Biochemist: The target is serine acetyltransferase, and the binder is a 125-residue nanobody.

Target sequence: MINSIEKLHSYKTEDLKRYGNHKPTFKDLILHNESWYIYQYIKHLRYVEYYRNTKKSKILFLYHFFKYKRLGFKLKITIYPNTVGPGFRIYHVGDFIHVKPTCRIGRNCTILPGVVFGNKYEQADNAPVVVGDNCYLGLGAKIFGSVKIGNNVTIGANSVVTKDIPDNAIVGGIPAKIIRFKGNANKERE

Starting nanobody: QVQLVETGGGLVQTGGSLRLSCKASGRTFRIDYMGWFRQAPGKERDFVAKIFRVQDSETYADSVKGRFTISRDNASNMVYLLMNNLKPEDTAVYYCAASDRLLLDNLGEESFDYWGQGTQVTVSS

The two are predicted to dock like this:
Amino acid sequence: MINSIEKLHSYKTEDLKRYGNHKPTFKDLILHNESWYIYQYIKHLRYVEYYRNTKKSKILFLYHFFKYKRLGFKLKITIYPNTVGPGFRIYHVGDFIHVKPTCRIGRNCTILPGVVFGNKYEQADNAPVVVGDNCYLGLGAKIFGSVKIGNNVTIGANSVVTKDIPDNAIVGGIPAKIIRFKGNANKERE
Amino acid sequence: QVQLVETGGGLVQTGGSLRLSCKASGRTFRIDYMGWFRQAPGKERDFVAKIFRVQDSETYADSVKGRFTISRDNASNMVYLLMNNLKPEDTAVYYCAASDRLLLDNLGEESFDYWGQGTQVTVSS
């Protein structure tokens, strides 16, 4: 939760690391490179989180909120405040992304277009989804809560996740199943 | 199951600092909250601090706010309690605790399912 200026700067620093510590530039804006628009969206989201949580300025909150909402509409991205951790990266646009208010996503996660967090049942309350650190959510993945996802997880393209996923897993399919574990992770995990 | 092991307790002078560590092992990805409680001799176990598994979401007891800092390293499954400006009333056995419950608004002692053995912190005058 971004509830101080120090946390705001920390989150922005970690987000920038996902761009190799080089902000998208005015050249990227002129060329309409998606990296500029995605960077701006996440930046305004961080300021929205800061000003909402601290209540330090209504004017600056509204400025950032309208920029965040306009960019979100343009990019087809809906990410609610206080849902994504630092170092968050969206590489591409072109399909709907939805991160609902009951999502909590860890550090250094990557989302591709078409990723949606939803509920398993039509009349379920906003079922929470918790995602660990260093996860990669592939193109078009759907995650239906309530679900706990571990650290260092890769979710394959167009997968439908309805069950908890342990650390270091690579999963895919409809419904998603464990394909394998990364690196030297224990392959006998239950 | 999840096992918790605390380290870093000891004797320190008033105004001093200590850093407690807690290592989690087992099915740790299911743990949404980790925290610290303390128990002074003859008293009930009191909440000190908690941290959510993801993001920087910390909660502190009023008595330690501004002096103690909880942090988490998910890569090593470690939780830390940095205790600055220690006072004699901070003397207690400090317990690491963990919860595998889903995201909830307010978590008390009864919501923590896993406990460490405790580490003694003594603050001398």

Where do they meet?

Structural biologist: Mostly on target strands and loops around Arg104, Pro128, Val130, Lys148 and Asp164, which the nanobody's three CDR loops cover. Numbering is sequential along each chain and follows no antibody scheme. All structures and outcomes here come from computation, not experiment.

Biochemist: Each mutant is compared with the parent, the best design so far. What does Val54→Pro do in CDR2?

Structural biologist: It gives a better predicted binder, which becomes the parent. Valine lies against target Arg104, Ile105, Gly106 and Val130, whereas proline keeps only Val130, and contacts in CDR1 and CDR3 shift. The contacts don't explain the gain; proline's ring may steady the loop.

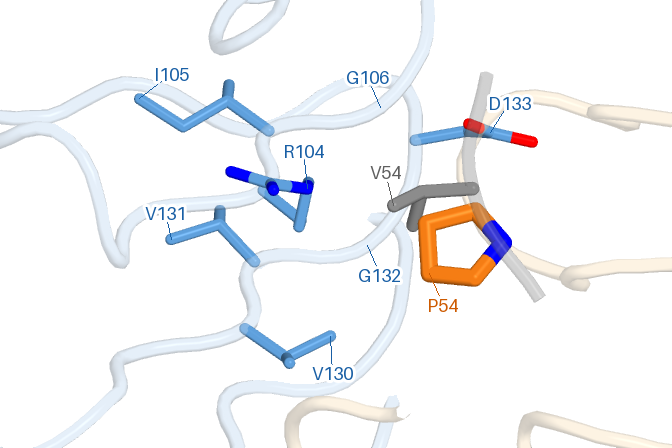
Val54→Pro, with the old side chain gray, the new one orange, and target residues including Arg104 and Val130 blue. The close-ups each come from a single predicted structure, whose polar contacts are dashed; the text goes by what most predictions agree on, which may be fewer bonds.

Biochemist: And Asp32→Glu, in CDR1?

Structural biologist: That substitution is computed to be strongly unfavorable. Asp32 forms a salt bridge with target Lys148, but the mutant cannot be placed reliably on the target. The charge is unchanged, so the extra length may be the problem.

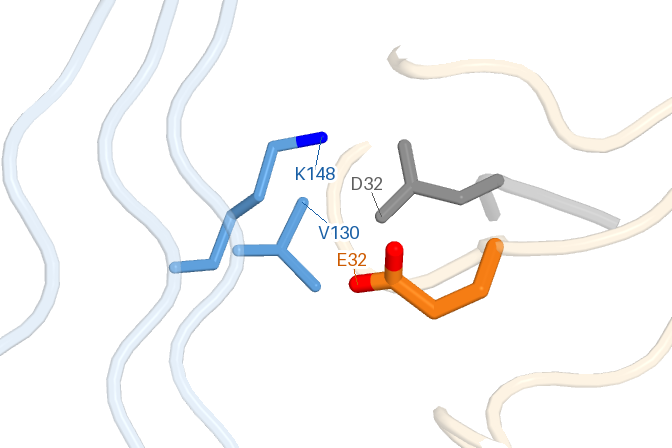
Asp32→Glu laid onto the parent's pose, near target Val130 and Lys148.

Biochemist: What about Phe29→Tyr + Leu102→Phe?

Structural biologist: This is a far poorer predicted binder. In the parent, CDR1's Phe29 rests on target Lys148, Gly150, Asp164 and Pro166, and CDR3's Leu102 on target Pro128, Val130, Ser146 and Val147. The mutant has no dependable binding mode, and the pair doesn't reveal which substitution is responsible.

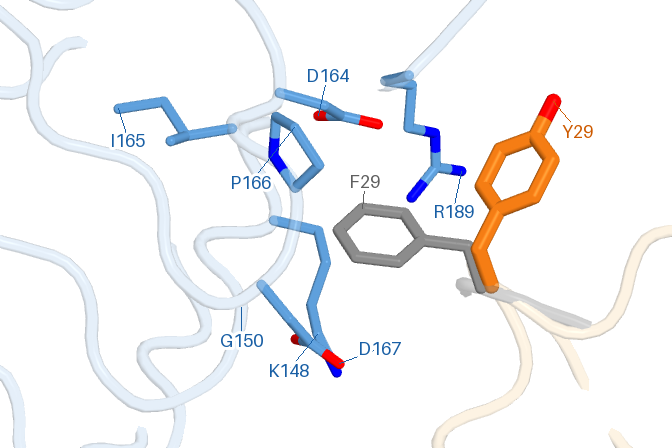
Phe29→Tyr overlaid on the parent's pose, beside target Lys148, Gly150 and Pro166.

Biochemist: And Phe29→Tyr + Gln55→Leu?

Structural biologist: Also computed to be strongly unfavorable, with no clear placement. Gln55, in CDR2, hydrogen-bonds to the backbone of target Thr83 and Ile105. A leucine side chain cannot do that, but the tyrosine could equally be the cause.

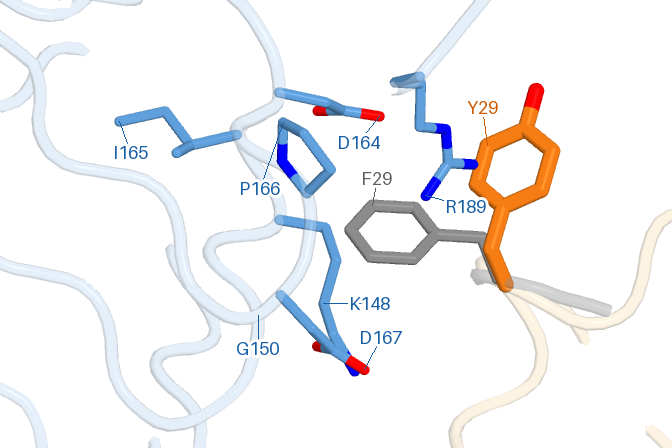
Phe29→Tyr superimposed on the parent's pose, near target Asp164 and Pro166.

Biochemist: What does Leu102→Phe do alone?

Structural biologist: It makes a much poorer predicted binder, whose position on the target is uncertain. The ring may be hard to fit where leucine meets target Pro128 and Val130.

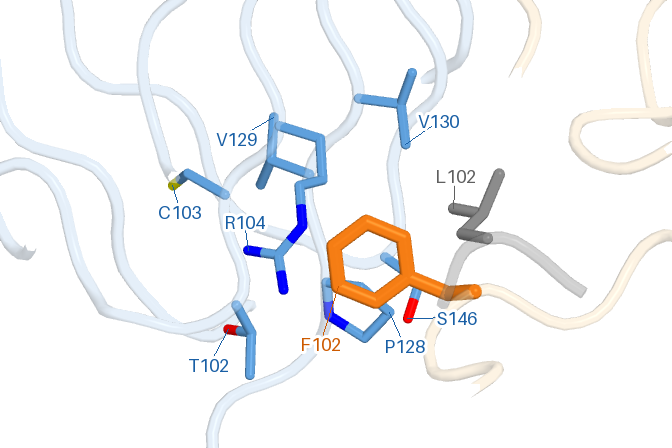
Leu102→Phe laid onto the parent's pose, by target Pro128, Val130 and Ser146.

Biochemist: And Phe29→Tyr alone?

Structural biologist: That too is computed to be highly unfavorable, and no reliable complex emerges. Tyrosine adds only a hydroxyl, which perhaps lacks room or a hydrogen-bond partner near target Gly150 and Pro166.

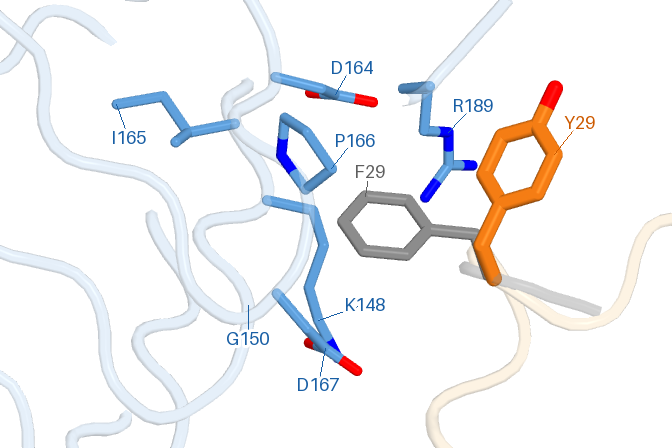
Phe29→Tyr overlaid on the parent's pose, with target Gly150, Asp164 and Pro166.

Biochemist: How does Asp56→Gly + Leu102→Ile fare?

Structural biologist: It is a far poorer predicted binder, without a settled pose. CDR2's Asp56 has no consistent target contact to lose. Glycine might loosen that loop, or isoleucine's branching might spoil the fit against target Val130; the two aren't separated.

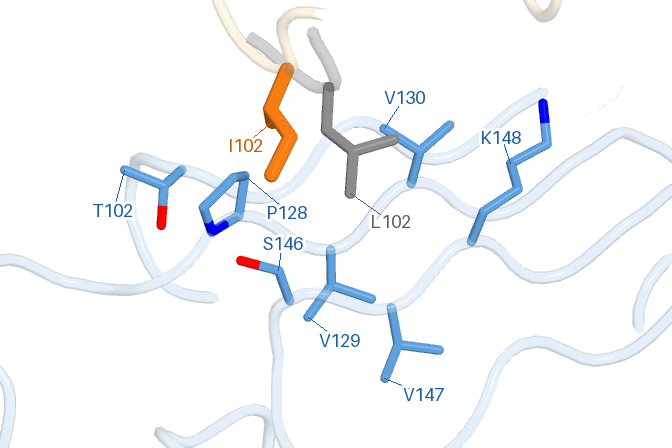
Leu102→Ile superimposed on the parent's pose, near target Pro128, Val130 and Val147.

Biochemist: And Asp56→Ala + Leu103→Met?

Structural biologist: The pair is computed to be strongly unfavorable. Leu103, in CDR3, sits against target Thr102, Arg104 and Pro128, while the mutant's placement is unresolved. Flexible methionine may fit less well, or Asp56 may matter indirectly.

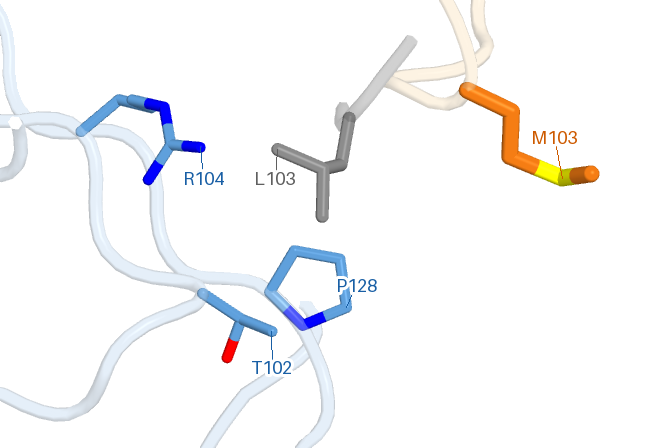
Leu103→Met laid onto the parent's pose, beside target Thr102, Arg104 and Pro128.

Biochemist: What about Asp100→Leu, in CDR3?

Structural biologist: A much poorer predicted binder results, with no trustworthy pose. Asp100 makes no lasting target contact in this parent, so the contacts offer no explanation.

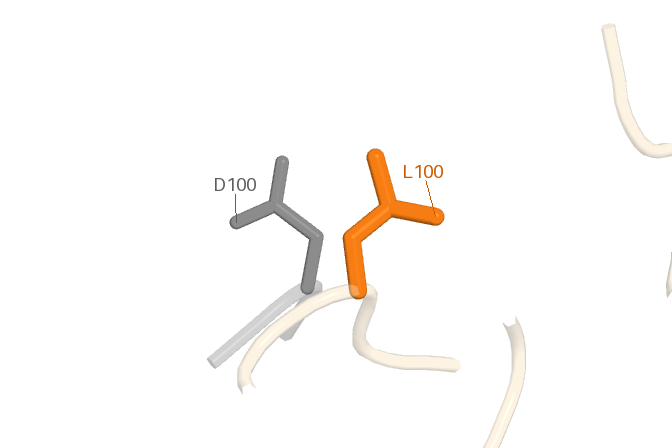
Asp100→Leu, with no target residue close enough to be drawn.

Biochemist: And Phe52→Glu + Ser57→Asp, both in CDR2?

Structural biologist: Together they are computed to be strongly favorable, and both pass into the parent. Phe52 lies on target Arg104 and Val130, whereas Glu52 has no regular partner. Ser57 only grazes target Met1, but Asp57 rests against it and hydrogen-bonds to its backbone. The nanobody's Pro54 also settles onto target Arg104, Ile105 and Gly106, though CDR3 loses some contact. CDR2 may be seated better, but neither substitution can take the credit alone.

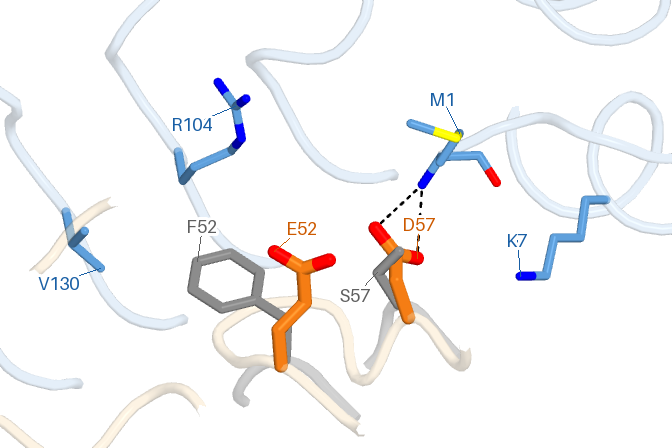
Phe52→Glu + Ser57→Asp, with target Met1, Lys7, Arg104 and Val130.

Biochemist: What does Gln55→Leu do in this parent?

Structural biologist: The mutant is a better predicted binder and becomes the parent. Here glutamine hydrogen-bonds to target Tyr11 and the backbone of Met1 and Ile105. Leucine gives up those bonds but spreads its contact from target Gly85 to Pro86, Gly106 and Arg107, and its backbone still bonds to Arg107. Loop backbones and proline rings offer nonpolar surface, which plausibly suits leucine.

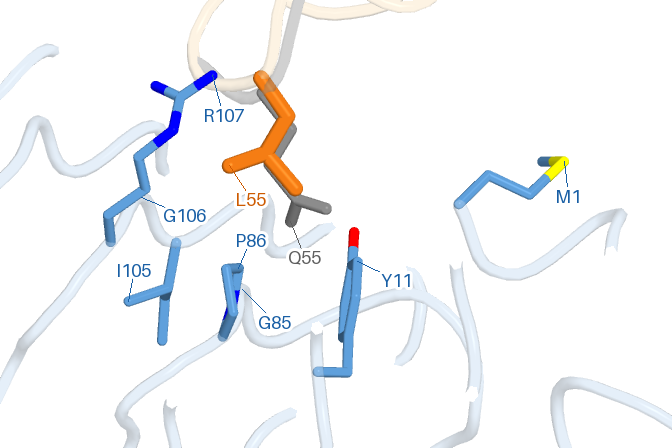
Gln55→Leu among target Tyr11, Gly85, Pro86, Gly106 and Arg107.

Biochemist: How about Leu55→Phe + Leu102→Arg?

Structural biologist: That is computed to be highly unfavorable. The nanobody shifts, and Phe55 leaves target Pro86, Gly106 and Arg107 for the stretch from Asn82 to Gly85, plus Arg104. Arg102 merely brushes target Val130, where leucine also covers Pro128, Val147 and Lys148. A positive charge probably suits that largely nonpolar patch badly, though either substitution could contribute.

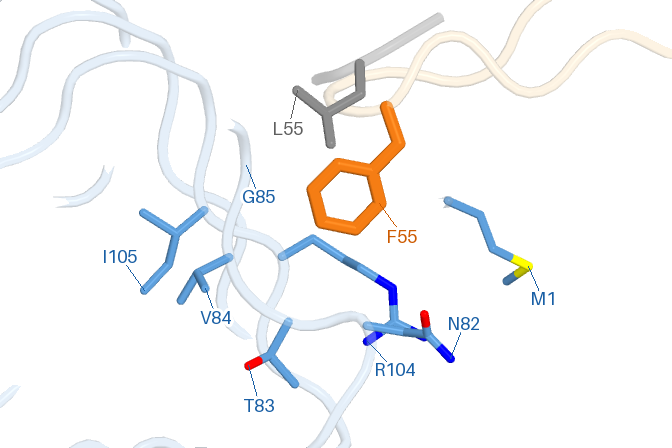
Leu55→Phe near target Asn82, Thr83, Val84, Gly85 and Arg104.

Biochemist: And Phe29→Tyr in the current parent?

Structural biologist: It is again a far poorer predicted binder. Tyrosine touches target Glu190 instead of phenylalanine's site on Lys148, Gly150, Asp164 and Pro166. That supports the idea that the site accommodates a hydroxyl poorly.

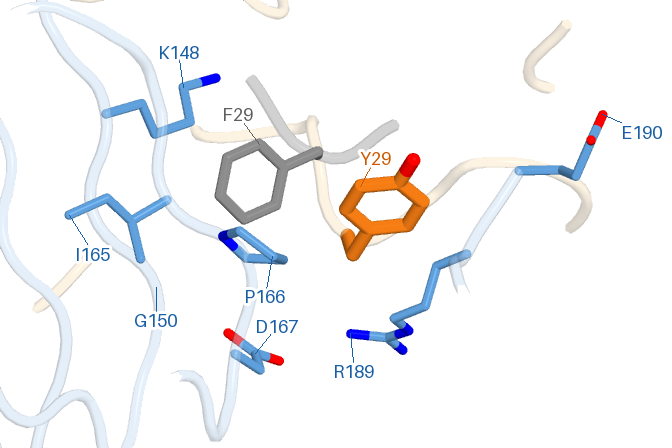
Phe29→Tyr with target Lys148, Gly150, Pro166 and Glu190.

Biochemist: What happens with Leu103→Glu?

Structural biologist: The substitution is computed to be strongly unfavorable. Leucine leans on target Thr102 and Pro128, while glutamate holds no contact, even with target Arg104 nearby. Its carboxylate probably prefers water to that surface.

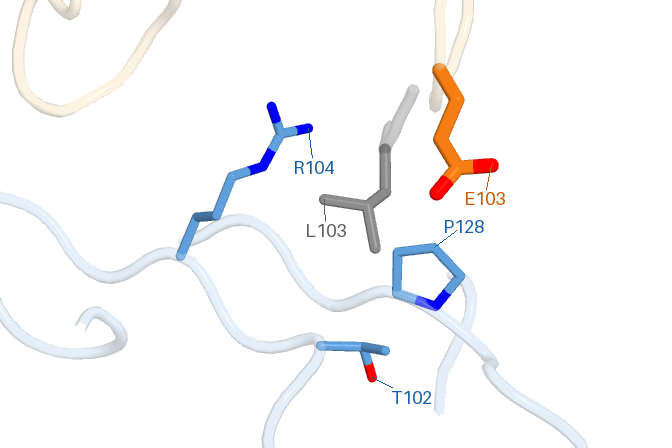
Leu103→Glu beside target Thr102, Arg104 and Pro128.

Biochemist: And Pro54→Gly?

Structural biologist: That yields a much poorer predicted binder. Proline lies along target Arg104, Ile105 and Gly106, with a backbone hydrogen bond to Arg107; with glycine, the complex is ill-defined. Losing both the ring's surface and its rigidity is a likely reason.

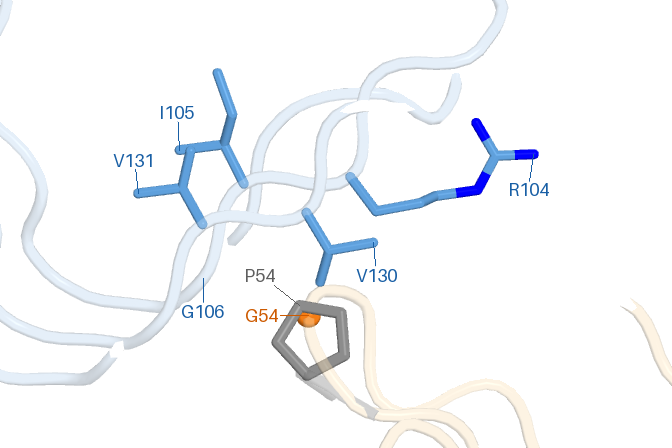
Pro54→Gly near target Arg104, Ile105 and Gly106.

Biochemist: What about Pro54→Val + Leu102→Phe?

Structural biologist: This combination is computed to be highly unfavorable. Valine keeps target Arg104 and Ile105 and reaches Val130, but loses Gly106 and the bond to Arg107. Phe102 retains leucine's partners and adds target Ser146. The pair alone cannot apportion the loss.

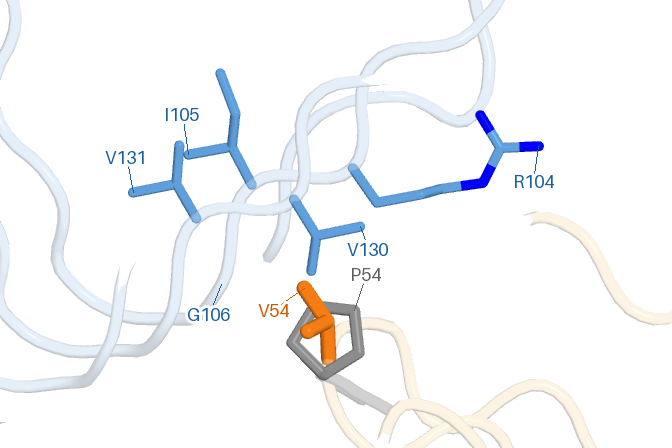
Pro54→Val with target Arg104, Ile105, Gly106 and Val130.

Biochemist: And Leu102→Phe with Pro54 left in place?

Structural biologist: It is a poorer predicted binder, though by less than the double mutant, which suggests valine adds a cost there. The ring again keeps leucine's partners and adds target Ser146. Elsewhere, among other shifts, nanobody Arg30 trades a hydrogen bond to target Ser146 for one to Lys148, and nanobody Leu55 leaves target Pro86. The added bulk may unsettle the surrounding fit.

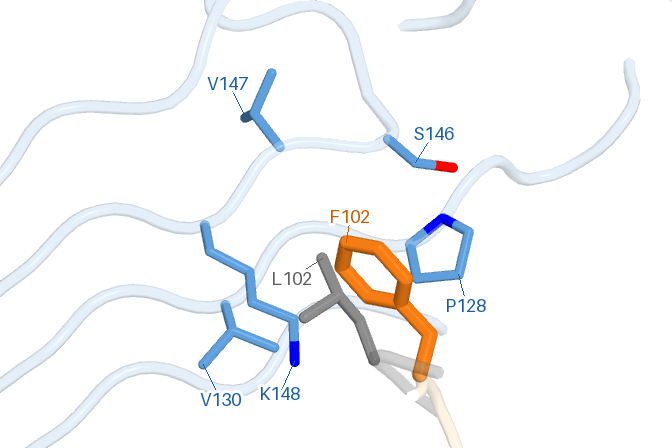
Leu102→Phe among target Pro128, Val130, Ser146, Val147 and Lys148.

Biochemist: What does Asp100→Leu do in this parent?

Structural biologist: It is computed to be roughly neutral, so the parent keeps aspartate. Neither side chain engages the target consistently. The earlier penalty apparently depends on the rest of the sequence.

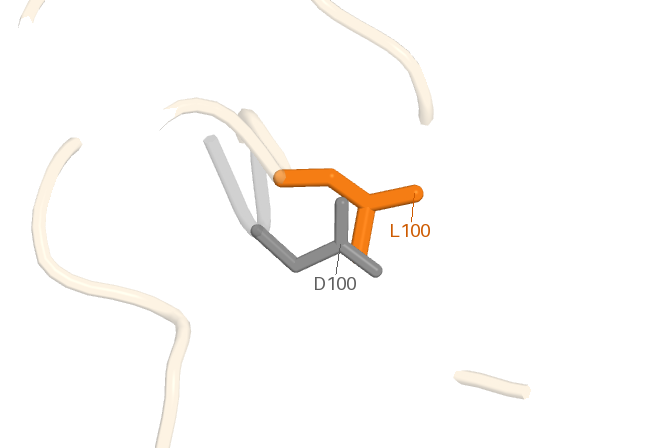
Asp100→Leu, with no target residue near enough to show.

Biochemist: Which design comes out best overall?

Structural biologist: The one carrying Phe52→Glu + Val54→Pro + Gln55→Leu + Ser57→Asp. It is a far better predicted binder than the start, with a confidently modelled interface.

Its sequence: QVQLVETGGGLVQTGGSLRLSCKASGRTFRIDYMGWFRQAPGKERDFVAKIERPLDDETYADSVKGRFTISRDNASNMVYLLMNNLKPEDTAVYYCAASDRLLLDNLGEESFDYWGQGTQVTVSS

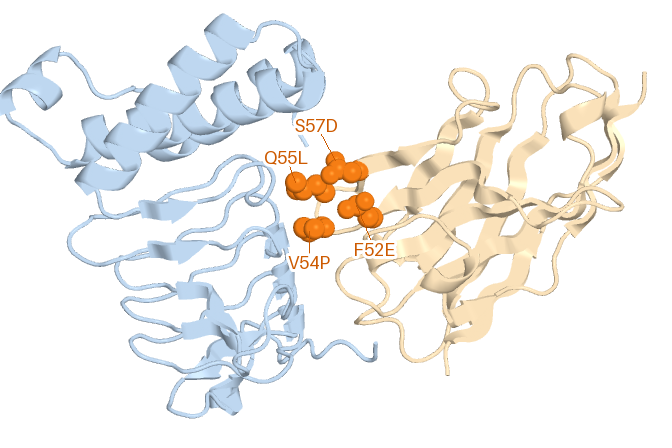
The whole final complex, with the target pale blue, the nanobody pale orange, and side chains that differ from the start as orange spheres.

Biochemist: So what does this target want from a binder?

Structural biologist: The predictions favor closely fitted nonpolar side chains with polar anchors beside them. In CDR1, that means Phe29 against target Gly150 and Pro166, and the short acid Asp32 paired with target Lys148. Nanobody Arg30 also forms a salt bridge with target Asp164, although no mutant tests it.

In CDR2, they favor rigid Pro54 along target Arg104 to Gly106, and Leu55 by target Pro86 and Arg107. Asp57, at target Met1, is supported only as a pair with Glu52. In CDR3, Leu102 and Leu103 cover the patch around target Pro128.

They disfavor a hydroxyl on the ring at nanobody position 29, a longer acid at 32, glycine at 54, phenylalanine at 102 and glutamate at 103. Even conservative substitutions can be costly here, and touching more of the target does not necessarily make a better predicted binder.